# A nanobody against a deazaflavin-dependent oxidoreductase

The binder covered a patch of strands, adjoining loops and a flexible-looking C-terminal stretch, where small hydrophobic side chains lay among charged ones. The target was a nitroreductase family deazaflavin-dependent oxidoreductase from Nonomuraea phyllanthi. All structures and effects on binding were computed by a prediction model, not measured.

Target sequence: MYRGGRPGGLMRLLNRLDALMYGARWLPLSRTAVLKVAGRRSGAITSVPVAVTRHRGGEYLVSMLGPDANWVRNVRAAGGRAVLRRRGSEQPILLKEIPPEHRAEILRRYLAVAPGARPHLGLSPESPLPEFRRIAAAHPVFRIRPAGGDGLQAGQVPPS

Starting nanobody: QVQLVESGGGLVQPGGSLRLSCAASGFDISLYTSAWFRQAPGKEREGVSWLSADGDSRTYVDSVKDRFTISRHNANNTVYLQMNMLKPEDTAIYYCAAQQFFRSGNSYKLISYWGQGTQVTVSS

Computed backbone of the complex, before any changes:
């Protein structure tokens, strides 16, 4: 049904609704996040943007750059302990590294979330699963787990 | 004053054992993740072992797994690293650390305390 001859106003409203729907979809899915992890030399917090990959009820981080990425080295040195910031809130987490033989489907899902990685890996989400198995060892994958209440309140830490 | 002091390093032949100690003062080490790091000459510092604050979870880098054991004695506020079957590749300065994320408003801050290090040399 035609709803008038003023497409600018209606189209502006529809565009705002689309932006809100995109924001809500991205915000609840937390596909882009910031990983905070202790630096392996300094002990100070480092921060890196990461894409969260969801697969079969789990959430994962993938290193497109491989095992030499600084955040991967820091996570391994920290025993997987980190903080994940998304949608304006922070959550303490434990990152558990997935063995190479279990990475392939997660890597495929990652290429759907992070299309910029497709030329780097030479694959697409439509590539056969054996292709992902072939590269799996070169791309660390970590499952995100809650770390529980290991954090202290600010008033419980001695001044230093 | 907050302080971590390592001891127990030294010279040992390949296959030998050492036990490192890390005495904490000025804070309760059981509220922190206890960790050992090491730095070999010309290399980046690397984490070696971690013990959760509650004492229930231990993690090791693959190169020391089944040879090193982290432990903590809460009554004397001390963390230990038992190092067995030592190899020349284990030669490094070993640092004790106590680390914890704590909530500050809507964010988390990492508190890290470090010792000065103790030398371990594995050589024939």

Numbering runs sequentially along each chain rather than by an antibody scheme, and "position" always refers to the binder. Each variant was compared with the parent sequence, the best design up to that point.

## CDR3 and the target's strands

The first variant changed T to I at position 33 and Y to W at position 108, and predicted affinity fell sharply. The isoleucine packed against target R81. The tryptophan kept tyrosine's contacts with target V83, E90 and P92 but lost a backbone hydrogen bond to K36. These modest shifts did not explain so large a decline.

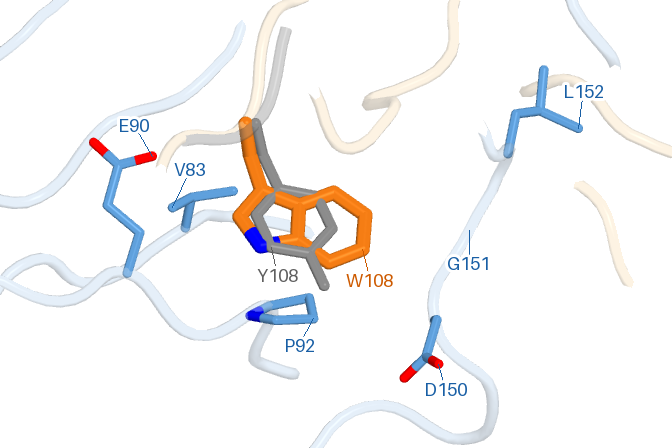
Y to W at position 108 near target V83, E90 and P92, with the old side chain gray, the new one orange and target residues blue. These views use one predicted model apiece and draw its polar contacts as dashes; the text follows the consensus of the predictions, so the two can differ.

The binder bearing F to G at position 102, Y to H at position 108 and L to Y at position 110 was predicted to stick far worse than the parent. The model could not place it reliably. Lost hydrophobic bulk against target L152, A154 and V157, or crowding at A38 and I45, may have contributed.

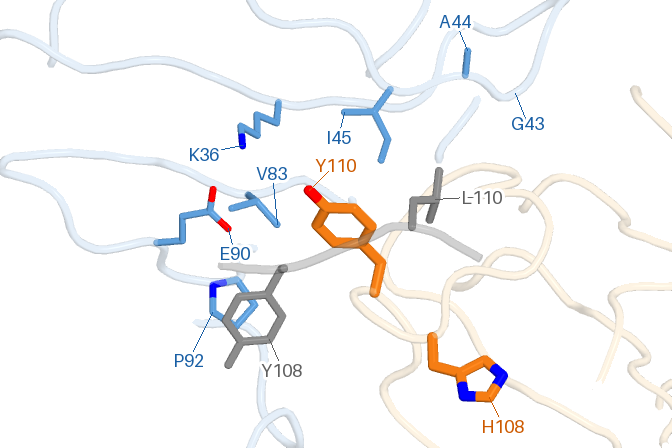
L to Y at position 110 and Y to H at position 108, near target I45, V83 and P92.

Our model estimated that Y to M at position 32, F to S at position 101 and Y to S at position 108 greatly diminished binding. No dependable pose emerged. Small, polar serines probably could not replace the rings covering target I45, A82, V83 and P92.

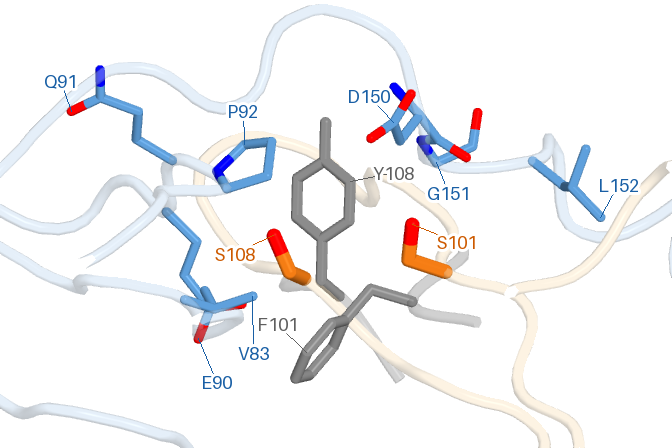
F to S at position 101 and Y to S at position 108, overlaid on the parent's pose near target V83, E90 and P92.

With Q to R at position 99, N to R at position 106 and Y to W at position 108, predicted affinity declined steeply and the placement was uncertain. Position 106 had grazed target E90, a possible salt-bridge partner, but added positive charge may have suited this arginine-rich target poorly.

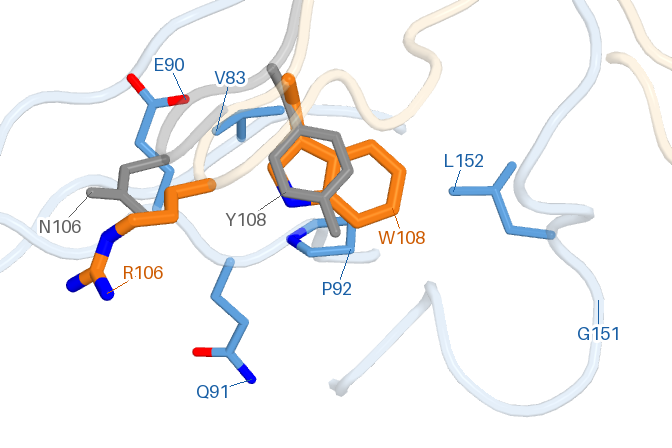
Y to W at position 108 and N to R at position 106, near target V83, E90 and P92.

The binder bearing F to Q at position 102 and Y to W at position 108 was predicted to stick better, and became the parent. Glutamine only brushed the target, giving up phenylalanine's packing. Tryptophan kept the backbone hydrogen bonds to target K36 and E90 and extended to Q153 and A154. Its broader ring may have helped, but only the pair could be credited.

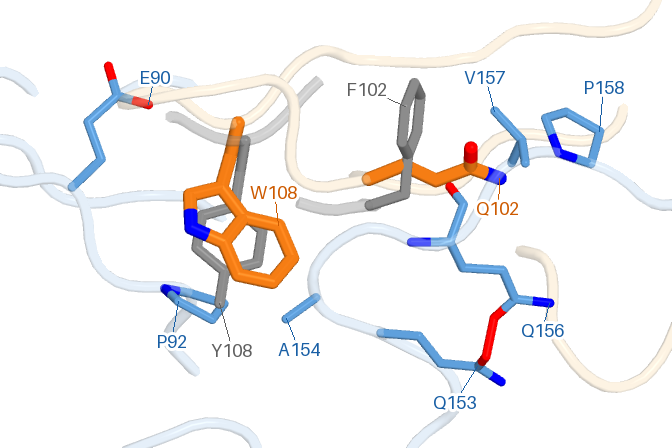
Y to W at position 108 and F to Q at position 102, near target P92, Q153, A154 and V157.

The model estimated that F to Y at position 101 and L to R at position 110 severely weakened binding, leaving no trustworthy pose. The old side chains had covered target A38, I45, A82, V83 and L152, a nonpolar surface where burying a hydroxyl or a charge would probably be costly.

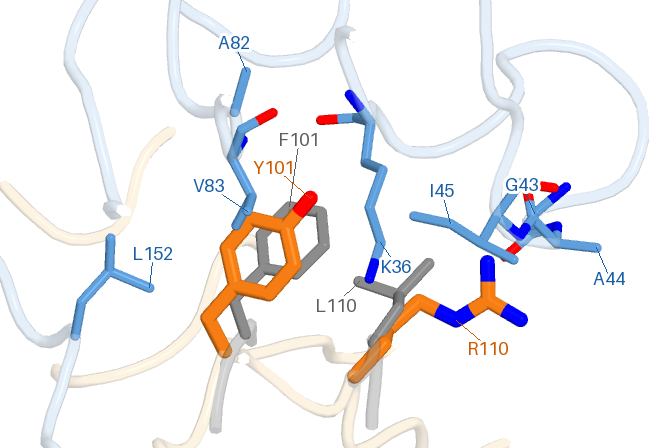
F to Y at position 101 and L to R at position 110, overlaid on the parent's pose near target I45, A82 and V83.

## The CDRs and the surface around target R81

After G to Y at position 26, D to E at position 54 and R to L at position 103, predicted affinity dropped far below the parent's. Position 26 had lacked steady contact, aspartate had formed a salt bridge with target R81, and arginine had rested on A154. With the new pose unresolved, the cause stayed unclear.

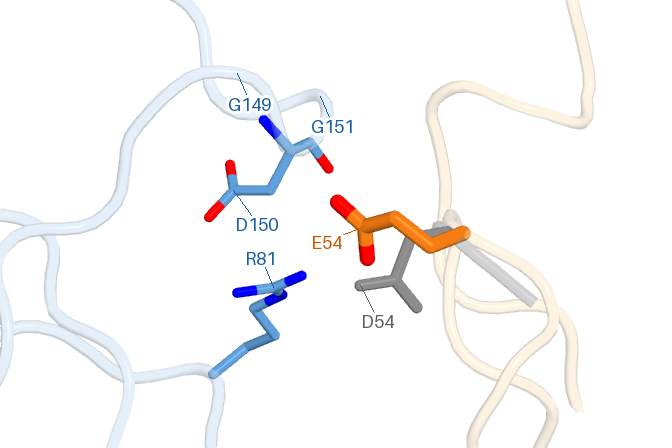
D to E at position 54, overlaid on the parent's pose near target R81.

The binder bearing Y to F at position 32, T to I at position 33 and Q to N at position 100 was expected to stick better, and was carried forward. These positions had made little or no contact. Now phenylalanine met target L152 and V157, isoleucine met A78 and R81, and asparagine met R81 and L152. The added packing plausibly outweighed the loss of position 54's salt bridge.

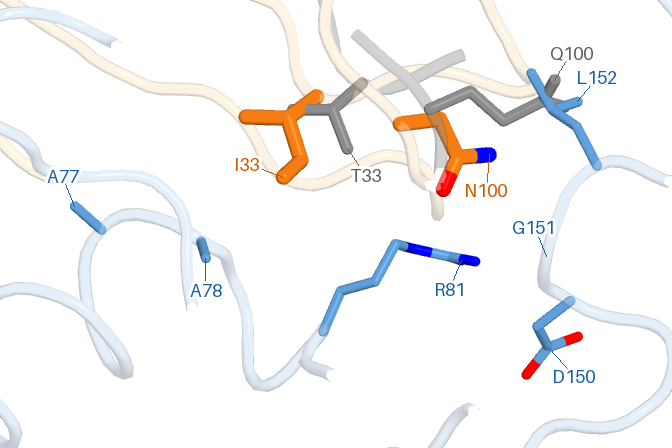
Q to N at position 100 and T to I at position 33, near target A78, R81 and L152.

Our model estimated that I to F at position 33 and S to Y at position 107 greatly reduced binding. Phenylalanine kept target R81 but traded A78 for A38, while tyrosine leaned on E90, which serine had only grazed. The contacts offered no clear explanation.

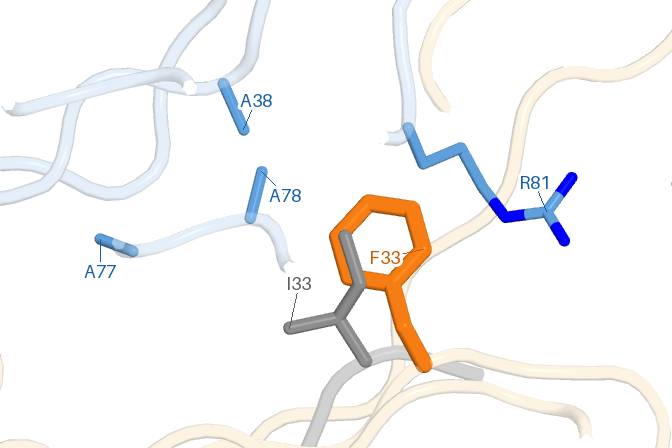
I to F at position 33, near target A38, A78 and R81.

For F to L at position 27, T to W at position 59 and S to V at position 107, predicted affinity showed a large decline. Position 27 let go of target V157, and valine touched E90. Tryptophan lay against target G79, losing threonine's hydrogen bond to the R76 backbone. The pose shifted, and new salt bridges from framework position 44 apparently did not offset CDR1's lost packing.

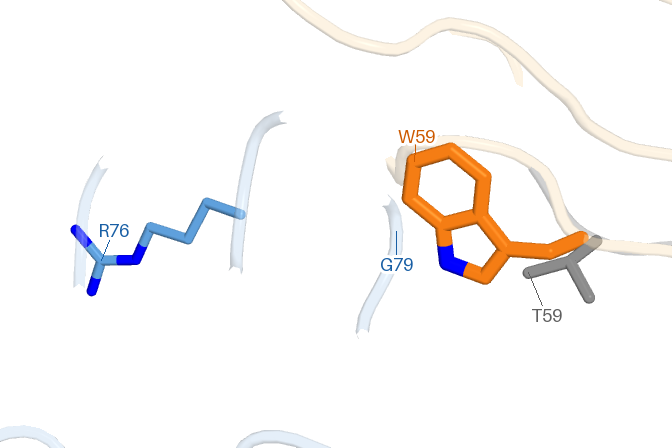
T to W at position 59 near target R76 and G79, with the parent overlaid on the new pose.

## CDR1, CDR3 and the target's C-terminal stretch

The binder bearing Q to L at position 99, Q to F at position 102 and W to Y at position 108 was predicted to stick worse. Leucine replaced a hydrogen bond to target G43 with packing, and phenylalanine did likewise at V157. Tyrosine held the strand contacts but did not reach target L152. Positions 32, 101 and 102 also lost their hold on that leucine, a plausible cause.

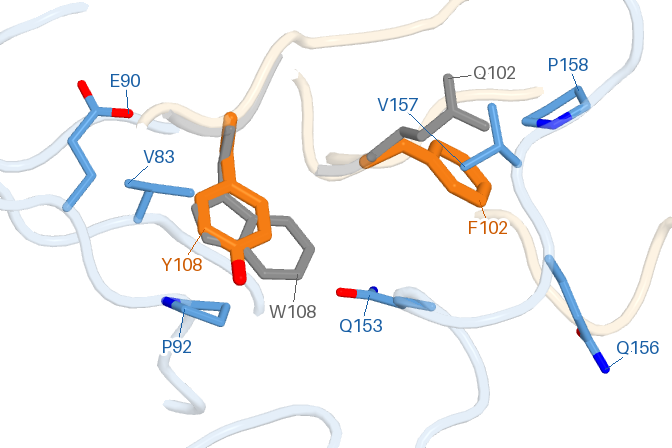
W to Y at position 108 and Q to F at position 102, near target V83, P92 and V157.

The model estimated that F to W at position 32, Q to L at position 99 and S to T at position 107 boosted binding, giving a new parent. Tryptophan left target L152 but kept V157 and hydrogen-bonded to the G155 backbone, which phenylalanine's ring cannot do. Leucine again rested on target G43, threonine met E90, and position 31 gained a backbone hydrogen bond to R81. Better anchoring of CDR1 may explain the joint gain.

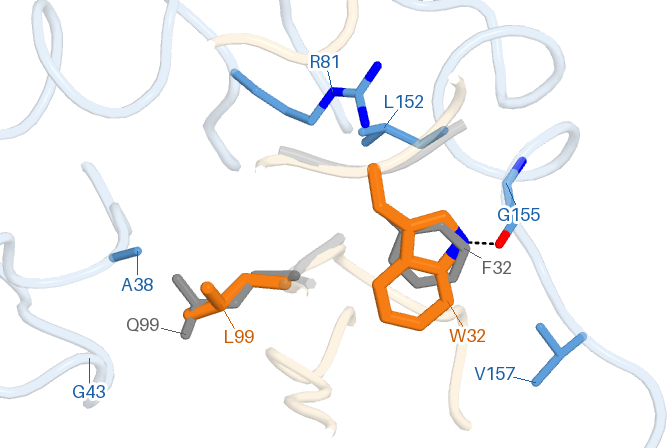
F to W at position 32 and Q to L at position 99, near target G43, G155 and V157.

With W to Y at position 32 and L to E at position 99, predicted affinity fell steeply, and no reliable pose was found. The changes removed the indole that had bonded to target G155 and put a charge where leucine had lain against G43.

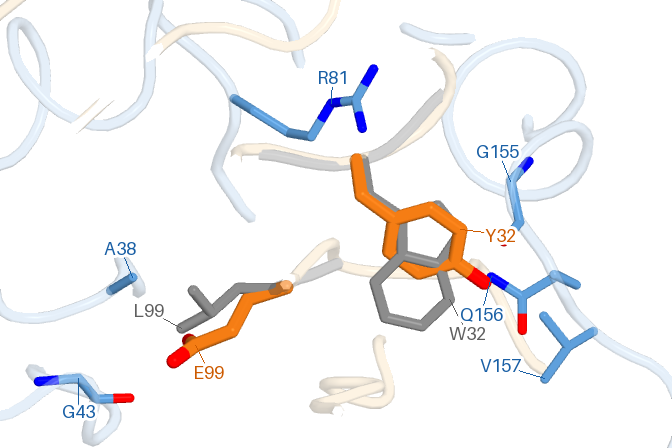
W to Y at position 32 and L to E at position 99, overlaid on the parent's pose near target G43 and G155.

The binder bearing W to Y at position 32, I to T at position 33 and W to Y at position 108 was predicted to stick far worse. These reversions left positions 32 and 33 only skimming the target, and position 108 without target L152. Position 31 lost its contacts too, suggesting that CDR1 had loosened as a whole.

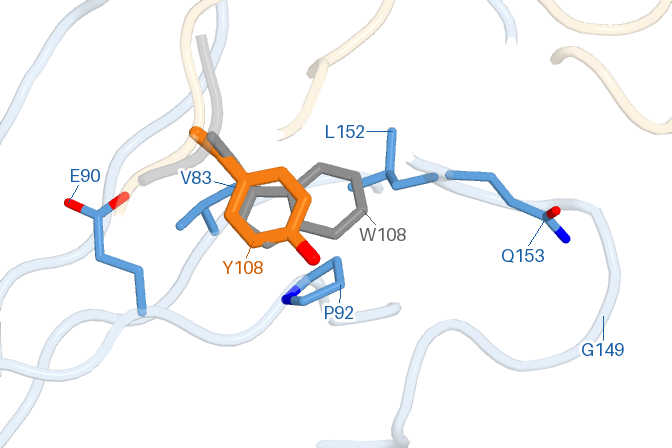
W to Y at position 108, near target V83, E90, P92 and L152.

## The flanks of CDR3 and CDR1

Our model estimated that L to P at position 99, L to R at position 110 and Y to W at position 113 greatly diminished binding. The pose was uncertain. Position 113 had hardly touched the target, so likelier causes were proline distorting the loop's base or arginine facing nonpolar target A38, A44 and I45.

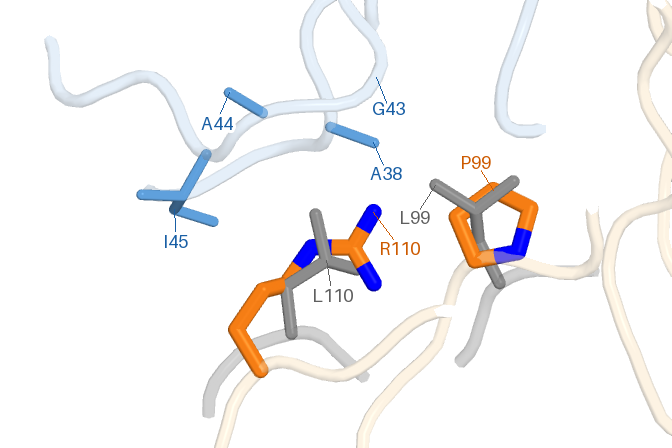
L to R at position 110 and L to P at position 99, overlaid on the parent's pose near target A38, G43 and I45.

For L to F at position 31, Q to Y at position 102 and Y to H at position 113, predicted affinity declined sharply. The binder moved: position 31 left target R81, A154 and G155 for R108, R109, A112 and P125. Position 102 left target Q156 and only grazed P115, while histidine found no steady partner. The larger rings may not have fitted the original site.

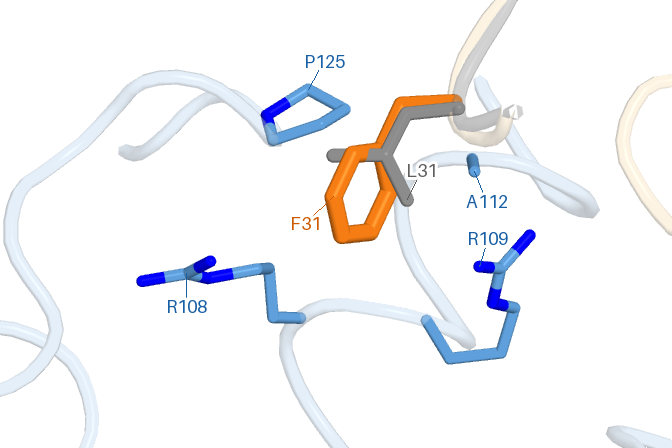
L to F at position 31 near target R108, R109, A112 and P125, with the parent overlaid on the new pose.

## The interface as a whole

The best design was the parent carrying W32, I33, L99, N100, Q102, T107 and W108. It was predicted to bind far better than the start, with a confidently modelled interface.

Final sequence: QVQLVESGGGLVQPGGSLRLSCAASGFDISLWISAWFRQAPGKEREGVSWLSADGDSRTYVDSVKDRFTISRHNANNTVYLQMNMLKPEDTAIYYCAALNFQRSGNTWKLISYWGQGTQVTVSS

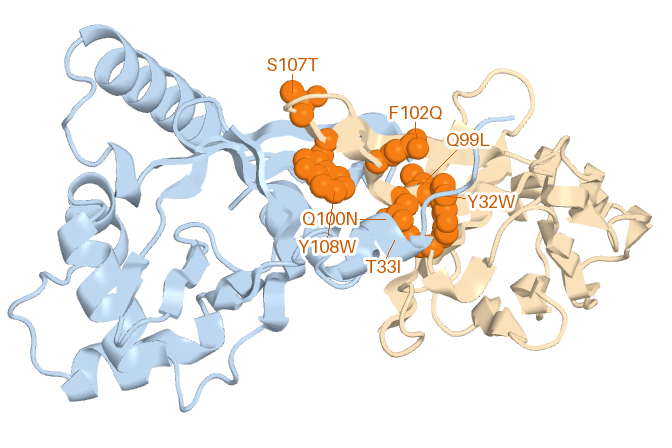
The whole final complex, with the target pale blue, the binder pale orange and side chains that differ from the start as orange spheres.

Because changes always came in groups, single-position preferences remain inferences. The predictions favored a hydrophobic CDR3 core: phenylalanine at position 101 over target I45, A82 and V83, and leucine at position 110 over A38, A44 and I45. At position 108 they favored tryptophan, accompanied by glutamine at position 102, spanning target V83, P92 and L152 while its backbone bonded to K36 and E90.

Around that core, they favored leucine, tryptophan and isoleucine at positions 31 to 33, gripping target A78, R81, G155 and V157, with asparagine at position 100 hydrogen-bonding to R81. They disfavored variants with polar or charged groups at positions 101 and 110, small side chains at 108, charge or proline at 99, or bulky rings at 31, 33, 59 and 107.